The starting design was an antibody Fv directed at an HNH endonuclease from Bacillota, or possibly one domain of it.

Target sequence: MENPLHGETTEYNDNRVSLYVGQNGKCSITGEQLQISNMETHHKVSRKDGGKDEYKNLTLIILDIHKLIHAVTEEVVQKYMNKVRKFIDAKNLIKLNKLRNLVGNCELYID

Starting design: VH: EVQLVESGGGLVRPGRSLRLSCTVSGFTFSKYGMSWVRQAPGKGLEWISFIANKANGYTKEYAASVKGRFTISRDDSKNIAYLQMNSLKTEDTAVYYCTRAQYYEDGGRIHITFMVWGQGTTVTVSS VL: DIQMTQSPSSLSASVGDRVTITCRTSQDIRPELAWYQQKPGKAPKLLIFDTDLFNTGVPSRFSGSGSGTVFTLTISSLQPEDFAAYYCQQAFNVPATFGQGTRLEIK

The predicted pose of the binder on its target:
Amino acid sequence: MENPLHGETTEYNDNRVSLYVGQNGKCSITGEQLQISNMETHHKVSRKDGGKDEYKNLTLIILDIHKLIHAVTEEVVQKYMNKVRKFIDAKNLIKLNKLRNLVGNCELYID
Amino acid sequence: EVQLVESGGGLVRPGRSLRLSCTVSGFTFSKYGMSWVRQAPGKGLEWISFIANKANGYTKEYAASVKGRFTISRDDSKNIAYLQMNSLKTEDTAVYYCTRAQYYEDGGRIHITFMVWGQGTTVTVSS
Amino acid sequence: DIQMTQSPSSLSASVGDRVTITCRTSQDIRPELAWYQQKPGKAPKLLIFDTDLFNTGVPSRFSGSGSGTVFTLTISSLQPEDFAAYYCQQAFNVPATFGQGTRLEIK
Repeated sequence: MENPLHGETTEYNDNRVSLYVGQNGKCSITGEQLQISNMETHHKVSRKDGGKDEYKNLTLIILDIHKLIHAVTEEVVQKYMNKVRKFIDAKNLIKLNKLRNLVGNCELYID
Repeated sequence: EVQLVESGGGLVRPGRSLRLSCTVSGFTFSKYGMSWVRQAPGKGLEWISFIANKANGYTKEYAASVKGRFTISRDDSKNIAYLQMNSLKTEDTAVYYCTRAQYYEDGGRIHITFMVWGQGTTVTVSS
Repeated sequence: DIQMTQSPSSLSASVGDRVTITCRTSQDIRPELAWYQQKPGKAPKLLIFDTDLFNTGVPSRFSGSGSGTVFTLTISSLQPEDFAAYYCQQAFNVPATFGQGTRLEIK
């Protein structure tokens, strides 16, 4: 079966632009500036679990945060946490863990 | 120690069936996705199938070259992954590797890396 | 499907040489490029995932880099045990696809 390579829905793309403006061009977790090279549009509830492309279900984040949301093994979690550690305070960790919980991953901790 | 041990390979005629097993140990099998990757003699690597863990609904994926003929499955209570290969063709001749996958689904895509590999089992399909 | 093109297909080098293997992809997959080493008669072994993250036990002379559609594996000082085939693999979507491989021979 050919894997679809088409673009995303019109709703998805429209909401991506709206999120960029609403987030002041910054990652919703770290506050870092989003650039085309590092921006990811993340479904809070995955499409597999019934998540849709509405504005409330999408957020813009940097790539390293996107990988950290999905990381399962301790080694991968540690590698990506090390990349973003300086941007993860207690408040941002709570936001990150909410996104992780929504995709079925365990919460992360730092001391 | 993490181990993946494939078995069930052999010589079969075209049109016949064969079932491969991958017995795993050294980790909690039910937490991981599994995949099969094959390598024809003197050729490169070809991914052929994937099965998610229970928490992700045992979702299955197949390469176009095997879809409809091969079925991936798993028995978490026995720590075994399976590949049922029906309607075998000579181009299915390869070493078959079982792999433990790191994967996730996002944006309609399944992202997959093959973190741990078994030693492989050889399937020869010859008339 | 995401197509992968590896270069060179084979190369021969001496112990201590710096070697570079290149993988090009038909679309942007950043950062989800993996490198595997396969020694003769053995299963592949993951060296690097997500462009530049090391698997456990991989010697520091290996490194990965790249972005977008062009990725490289570099061995900074080639050792006799590095004689092997090397494969890149895109991890961005199924069907997972591999480069055709690079055979590295030590003089």

All structures were modelled, and every binding outcome is a prediction drawn from those models, not a measurement. Binder residues are labelled heavy or light and numbered sequentially along each chain, without an antibody numbering scheme; unlabelled residues belong to the target.

The heavy chain's CDR-H3 lay against the helical histidines H66 and H70 and reached the loop residues R47 and K48. The light chain covered a helical surface including L63, V76, K79 and Y80, while light E32 and D50 formed salt bridges with K67. This design served as the first lead.

## Candidate 1: heavy D106Y

Heavy D106, in CDR-H3, rested against H66 and hydrogen-bonded to it. With tyrosine there, the candidate ranked far worse. No reliable pose emerged, so the cause is uncertain, though a large ring may have been hard to fit beside the histidine.

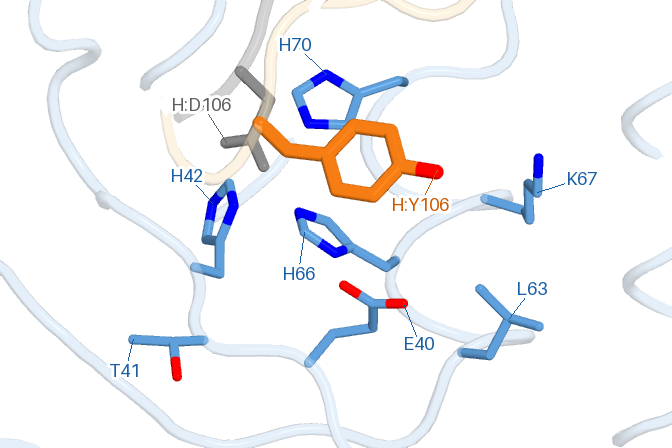
Heavy D106Y is shown near H66, K67 and H70, with the old side chain gray, the new one orange and target residues blue. Dashes in these pictures mark polar contacts in a single prediction; the discussion ignores those that don't recur across predictions.

## Candidate 2: light R30Y + D50N

Light R30, in CDR-L1, hydrogen-bonded to the backbone of S37. Light D50, in CDR-L2, paired with K67 and met Y80 through both packing and a hydrogen bond. The double edit ranked far worse, and its placement on the target was uncertain. Asparagine cannot preserve a salt bridge to K67, a plausible cost, but either edit could have been responsible.

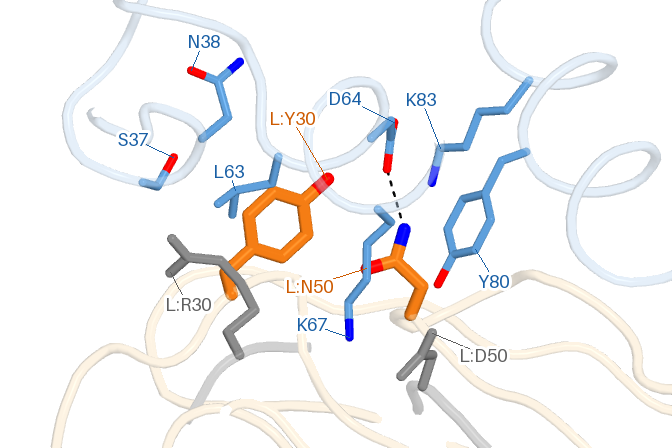
Light R30Y + D50N is shown with target residues including S37, K67 and Y80.

## Candidate 3: heavy D106S

Serine replaced the aspartate that bonded to H66. The ranking stayed about level, and the lead was retained. Serine kept a hydrogen bond to H66 in a shifted pose, where the bonds to K48 rearranged and light L53 left K79. A small hydroxyl could apparently substitute for the carboxylate.

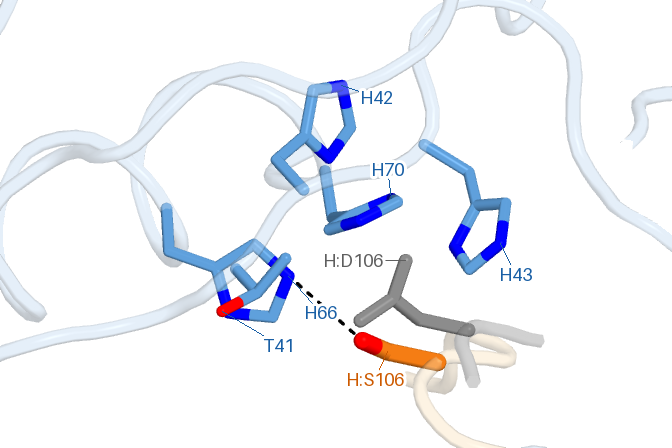
Heavy D106S is shown beside H43, H66 and H70.

## Candidate 4: light F54I

Light F54, in CDR-L2, hydrogen-bonded to K79 through its own backbone. Isoleucine ranked better and became the current lead. The backbone bond persisted; elsewhere, heavy Q102 settled against V76 and heavy D106 eased away from H66. The new side chain made no target contact, so any benefit was probably indirect, perhaps through how the loop sat.

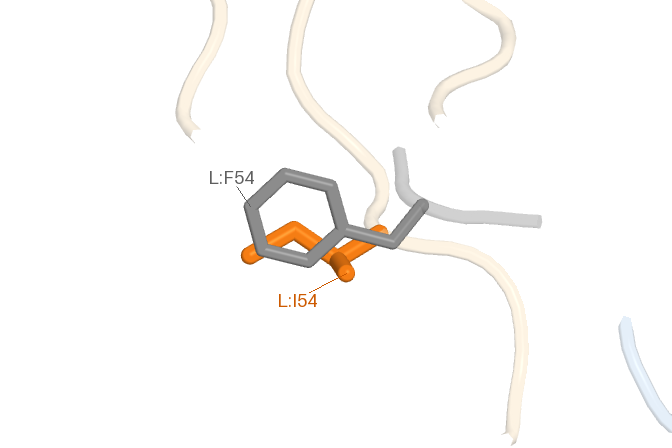
Light F54I is shown, with no target residue near enough to draw.

## Candidate 5: light I54V

This edit trimmed a carbon from light I54, whose only link to the target was the backbone bond to K79. The candidate ranked about the same, and isoleucine stayed. Valine preserved the bond, suggesting that the extra carbon mattered little.

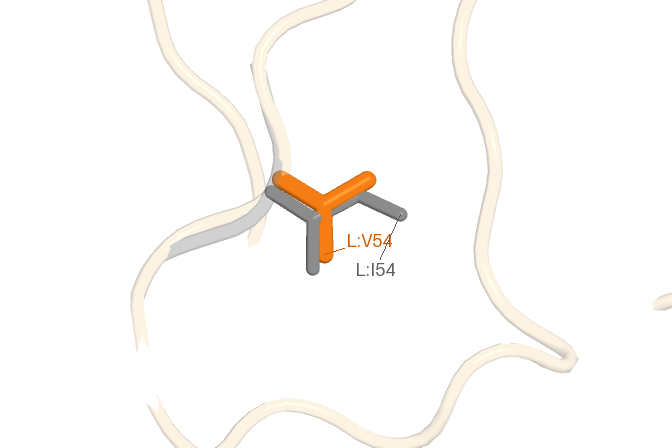
Light I54V appears without target residues, none being close enough.

## Candidate 6: light N55R

Next along CDR-L2, light N55 only grazed E75. The arginine version ranked better and was carried forward. It lay against E75 and formed a salt bridge with it. Greater reach and a positive charge probably turned a marginal contact with this helical glutamate into a useful one.

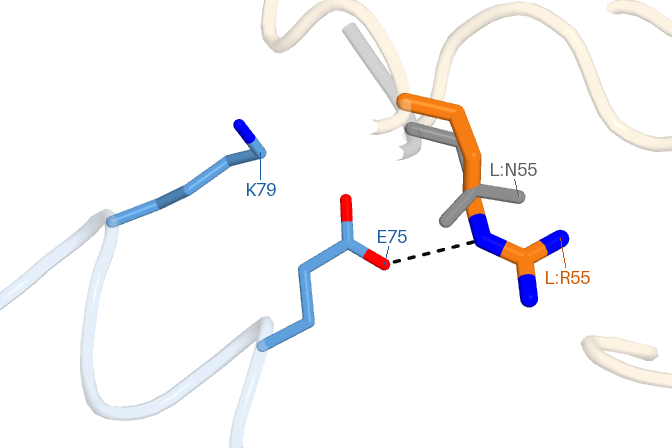
Light N55R is shown with E75 and K79.

## Candidate 7: light E32D

Light E32, in CDR-L1, formed a salt bridge with K67. Shortening it to aspartate left the ranking essentially unchanged, so glutamate remained. The bridge survived, heavy Y104 gained a hydrogen bond to K67, and light R30 paired with E40. Either length of acid seemed to satisfy the flexible lysine.

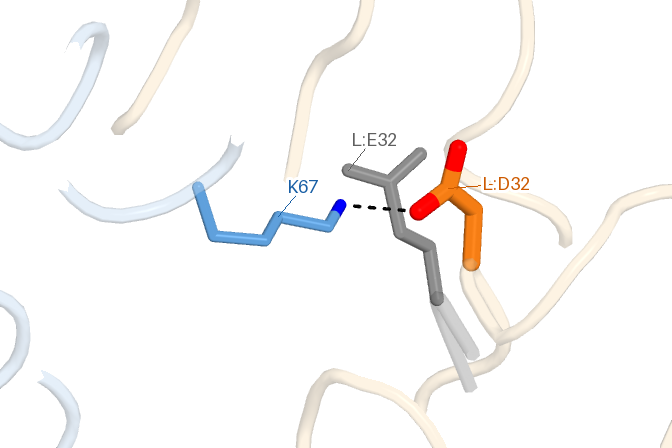
Light E32D is shown beside K67.

## Candidate 8: heavy D106W + light I54F

In the current lead, heavy D106 merely brushed H66 and H70, while light I54 held its backbone bond to K79. Together the edits ranked worse. Tryptophan spread across H42, H43, H66 and H70, and phenylalanine kept the backbone bond. Because restoring phenylalanine undid an earlier gain, the decline could not be assigned to tryptophan, but its broader contact evidently did not compensate.

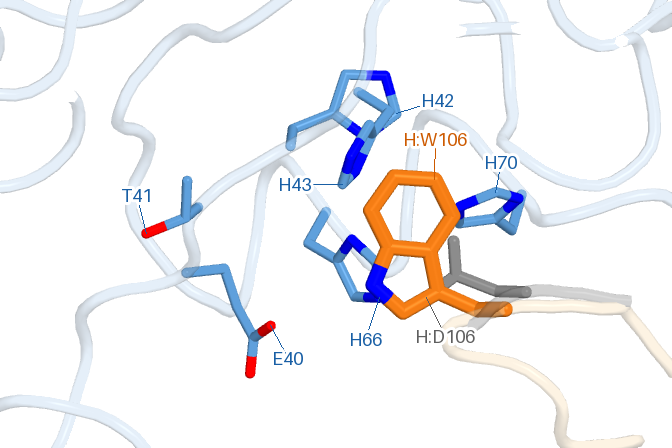
Heavy D106W is shown among H42, H43, H66 and H70.

## Candidate 9: heavy Y104L

The ring of heavy Y104, in CDR-H3, leaned on H70. Leucine in its place ranked far worse. It still touched H70, and H66 too, but the interface rearranged: heavy K31 and Y32 met V72 and T73, and heavy D106 bonded to H42, while heavy Q102 lost its bonds to T73 and light F49 left V76. A flat aromatic ring against the histidine may have held the binder in register in a way leucine could not.

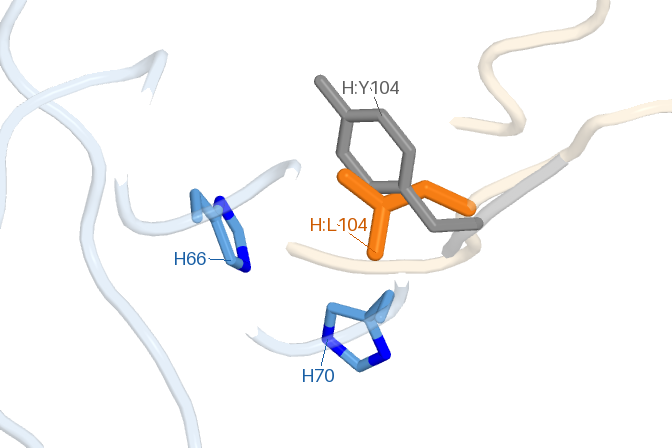
Heavy Y104L is shown with H66 and H70, the old binder superposed on the new pose.

## Candidate 10: heavy D106N

Heavy D106, still in faint contact with H66 and H70, was exchanged for its neutral amide. The result ranked worse. Asparagine sat against H66 without a hydrogen bond, and heavy Y104 gained contact with K67. Lost charge alone was an unconvincing explanation, since serine had been tolerated in the starting design; the precise hydrogen-bond geometry may have mattered.

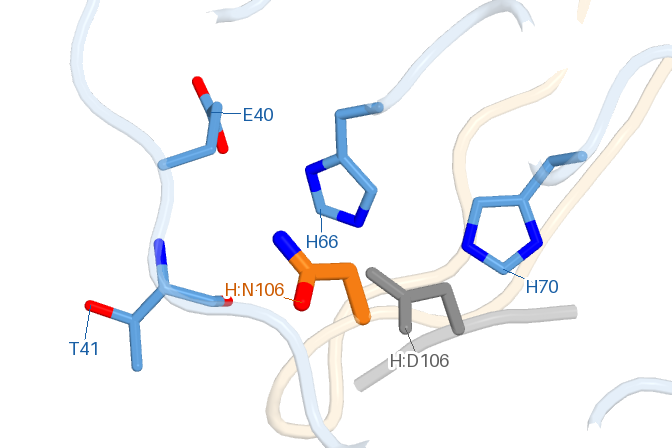
Heavy D106N is shown near E40, T41, H66 and H70.

## Candidate 11: light I54P

Proline took the place of light I54, the backbone partner of K79. The ranking hardly moved, and the lead stood. The bond remained, which points to the carbonyl as the partner, since proline has no backbone NH. Isoleucine, valine and proline thus all appeared to suit this position better than the bulkier phenylalanine.

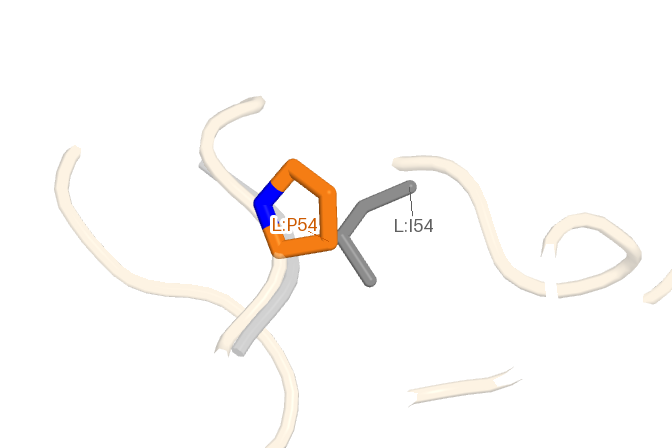
Light I54P is shown, with no target residue within drawing range.

## Candidate 12: heavy D106R + M115V

Both CDR-H3 residues had only glancing contacts, heavy D106 with H66 and H70, and heavy M115 with T73, E75 and V76. This pair ranked far worse. Arginine lay along H66 and bridged to E40, while valine made no lasting target contact. Heavy Y104 engaged K67, but heavy Q102 lost its bonds to T73 and light R55 packed less against E75. Those losses may have outweighed the new bridge, though neither edit was tested alone.

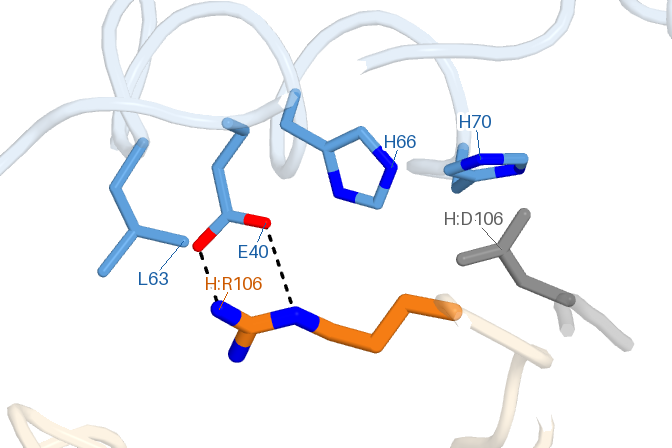
Heavy D106R is shown with E40, L63, H66 and H70.

## Candidate 13: heavy Q102D + G107E

In CDR-H3, heavy Q102 hydrogen-bonded to the side chain and backbone of T73 and touched V76, whereas heavy G107 no longer had a stable partner. The combination ranked better and took over as the current lead. Aspartate kept only the side-chain bond to T73. Glutamate formed a salt bridge with R47 and a hydrogen bond to H43, despite approaching the like charge of E8. These new pairings were a plausible source of the gain, but the edits were not separated.

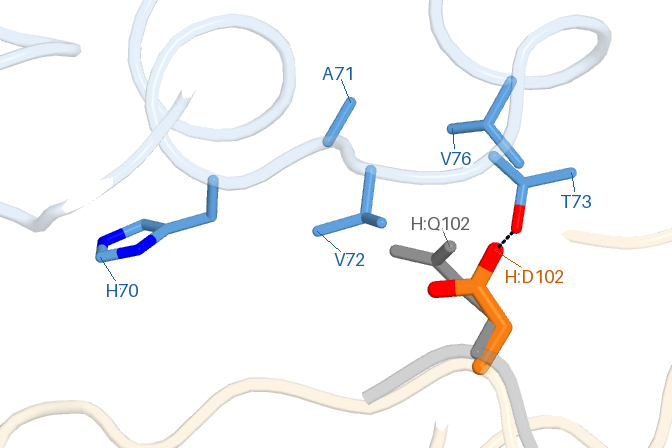
Heavy Q102D is shown near H70, V72, T73 and V76.

## Candidate 14: heavy R109Y

Heavy R109, in CDR-H3, had originally paired with E8 but by now had no persistent target contact. Tyrosine ranked about the same and was not adopted. It found no partner either, consistent with a position lying outside the working interface.

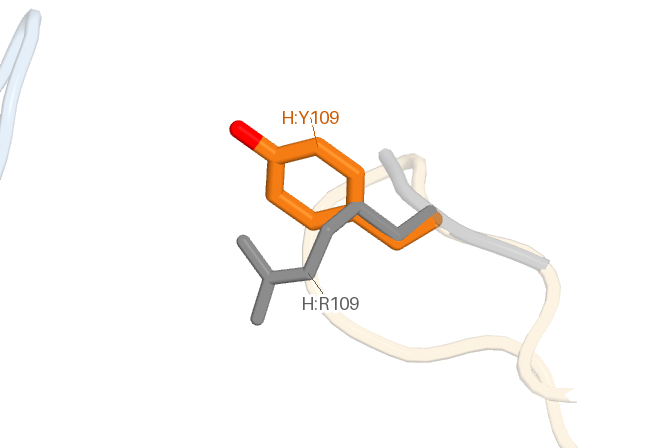
Heavy R109Y is shown, with no target residue close enough to include.

## Candidate 15: heavy Y104I + E107L

Heavy Y104 rested on H70, and heavy E107 engaged R47 and H43 close to E8. With both replaced, the candidate ranked far worse. Isoleucine still met H70, but leucine only skimmed Y12, T41, H43 and R47. Heavy E105 lost its salt bridge to K48, while light E32 drew closer to K67. Removing the ring and the acid may both have hurt, in unknown proportions.

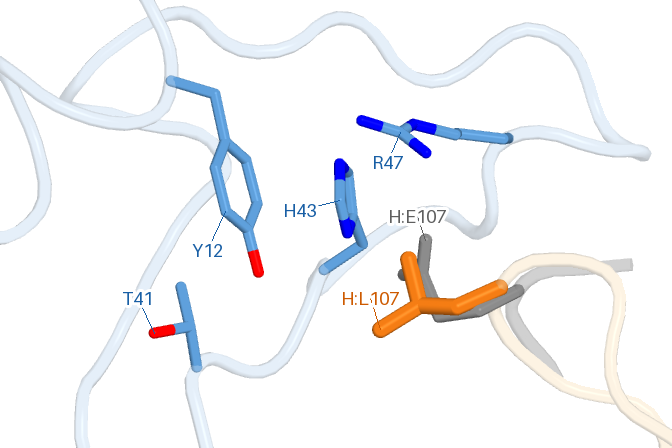
Heavy E107L is shown with Y12, T41, H43 and R47.

## What the predictions favor

The best design was candidate 13, carrying heavy Q102D + G107E and light F54I + N55R. It ranked far better than the start in predicted binding, with a confidently modelled interface.

Final design: VH: EVQLVESGGGLVRPGRSLRLSCTVSGFTFSKYGMSWVRQAPGKGLEWISFIANKANGYTKEYAASVKGRFTISRDDSKNIAYLQMNSLKTEDTAVYYCTRADYYEDEGRIHITFMVWGQGTTVTVSS VL: DIQMTQSPSSLSASVGDRVTITCRTSQDIRPELAWYQQKPGKAPKLLIFDTDLIRTGVPSRFSGSGSGTVFTLTISSLQPEDFAAYYCQQAFNVPATFGQGTRLEIK

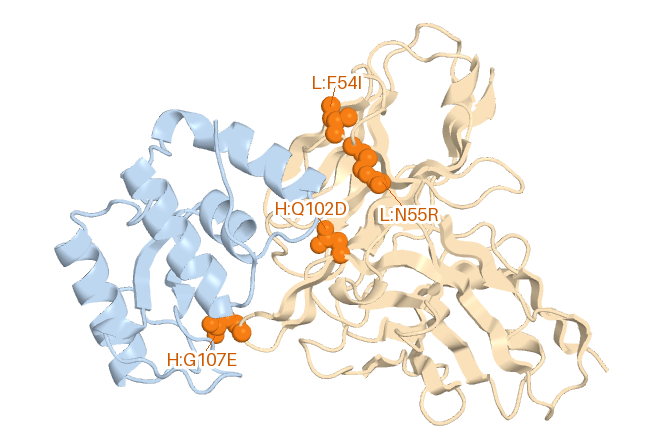
The final complex is shown with the target pale blue, the binder pale orange and the side chains changed from the start as orange spheres.

The predictions favor matching this target's scattered charges: acids at light 32 and 50 for K67, acids at heavy 105 and 107 for K48 and R47, and arginine at light 55 for E75. Heavy D102 supplied a hydrogen bond to T73. Nonpolar contact came from light P31 on L63, light F49 and heavy M115 on V76, and light L53 on K79 and Y80, although most of these were never varied.

At the histidines, the models favor tyrosine at heavy 104 and aspartate or serine at heavy 106. Light 54, which met K79 through its backbone, suited a compact aliphatic residue. They argue against aliphatic replacements at heavy 104, asparagine or bulky residues at heavy 106, phenylalanine at light 54, and combinations that remove the acids facing K67 or R47.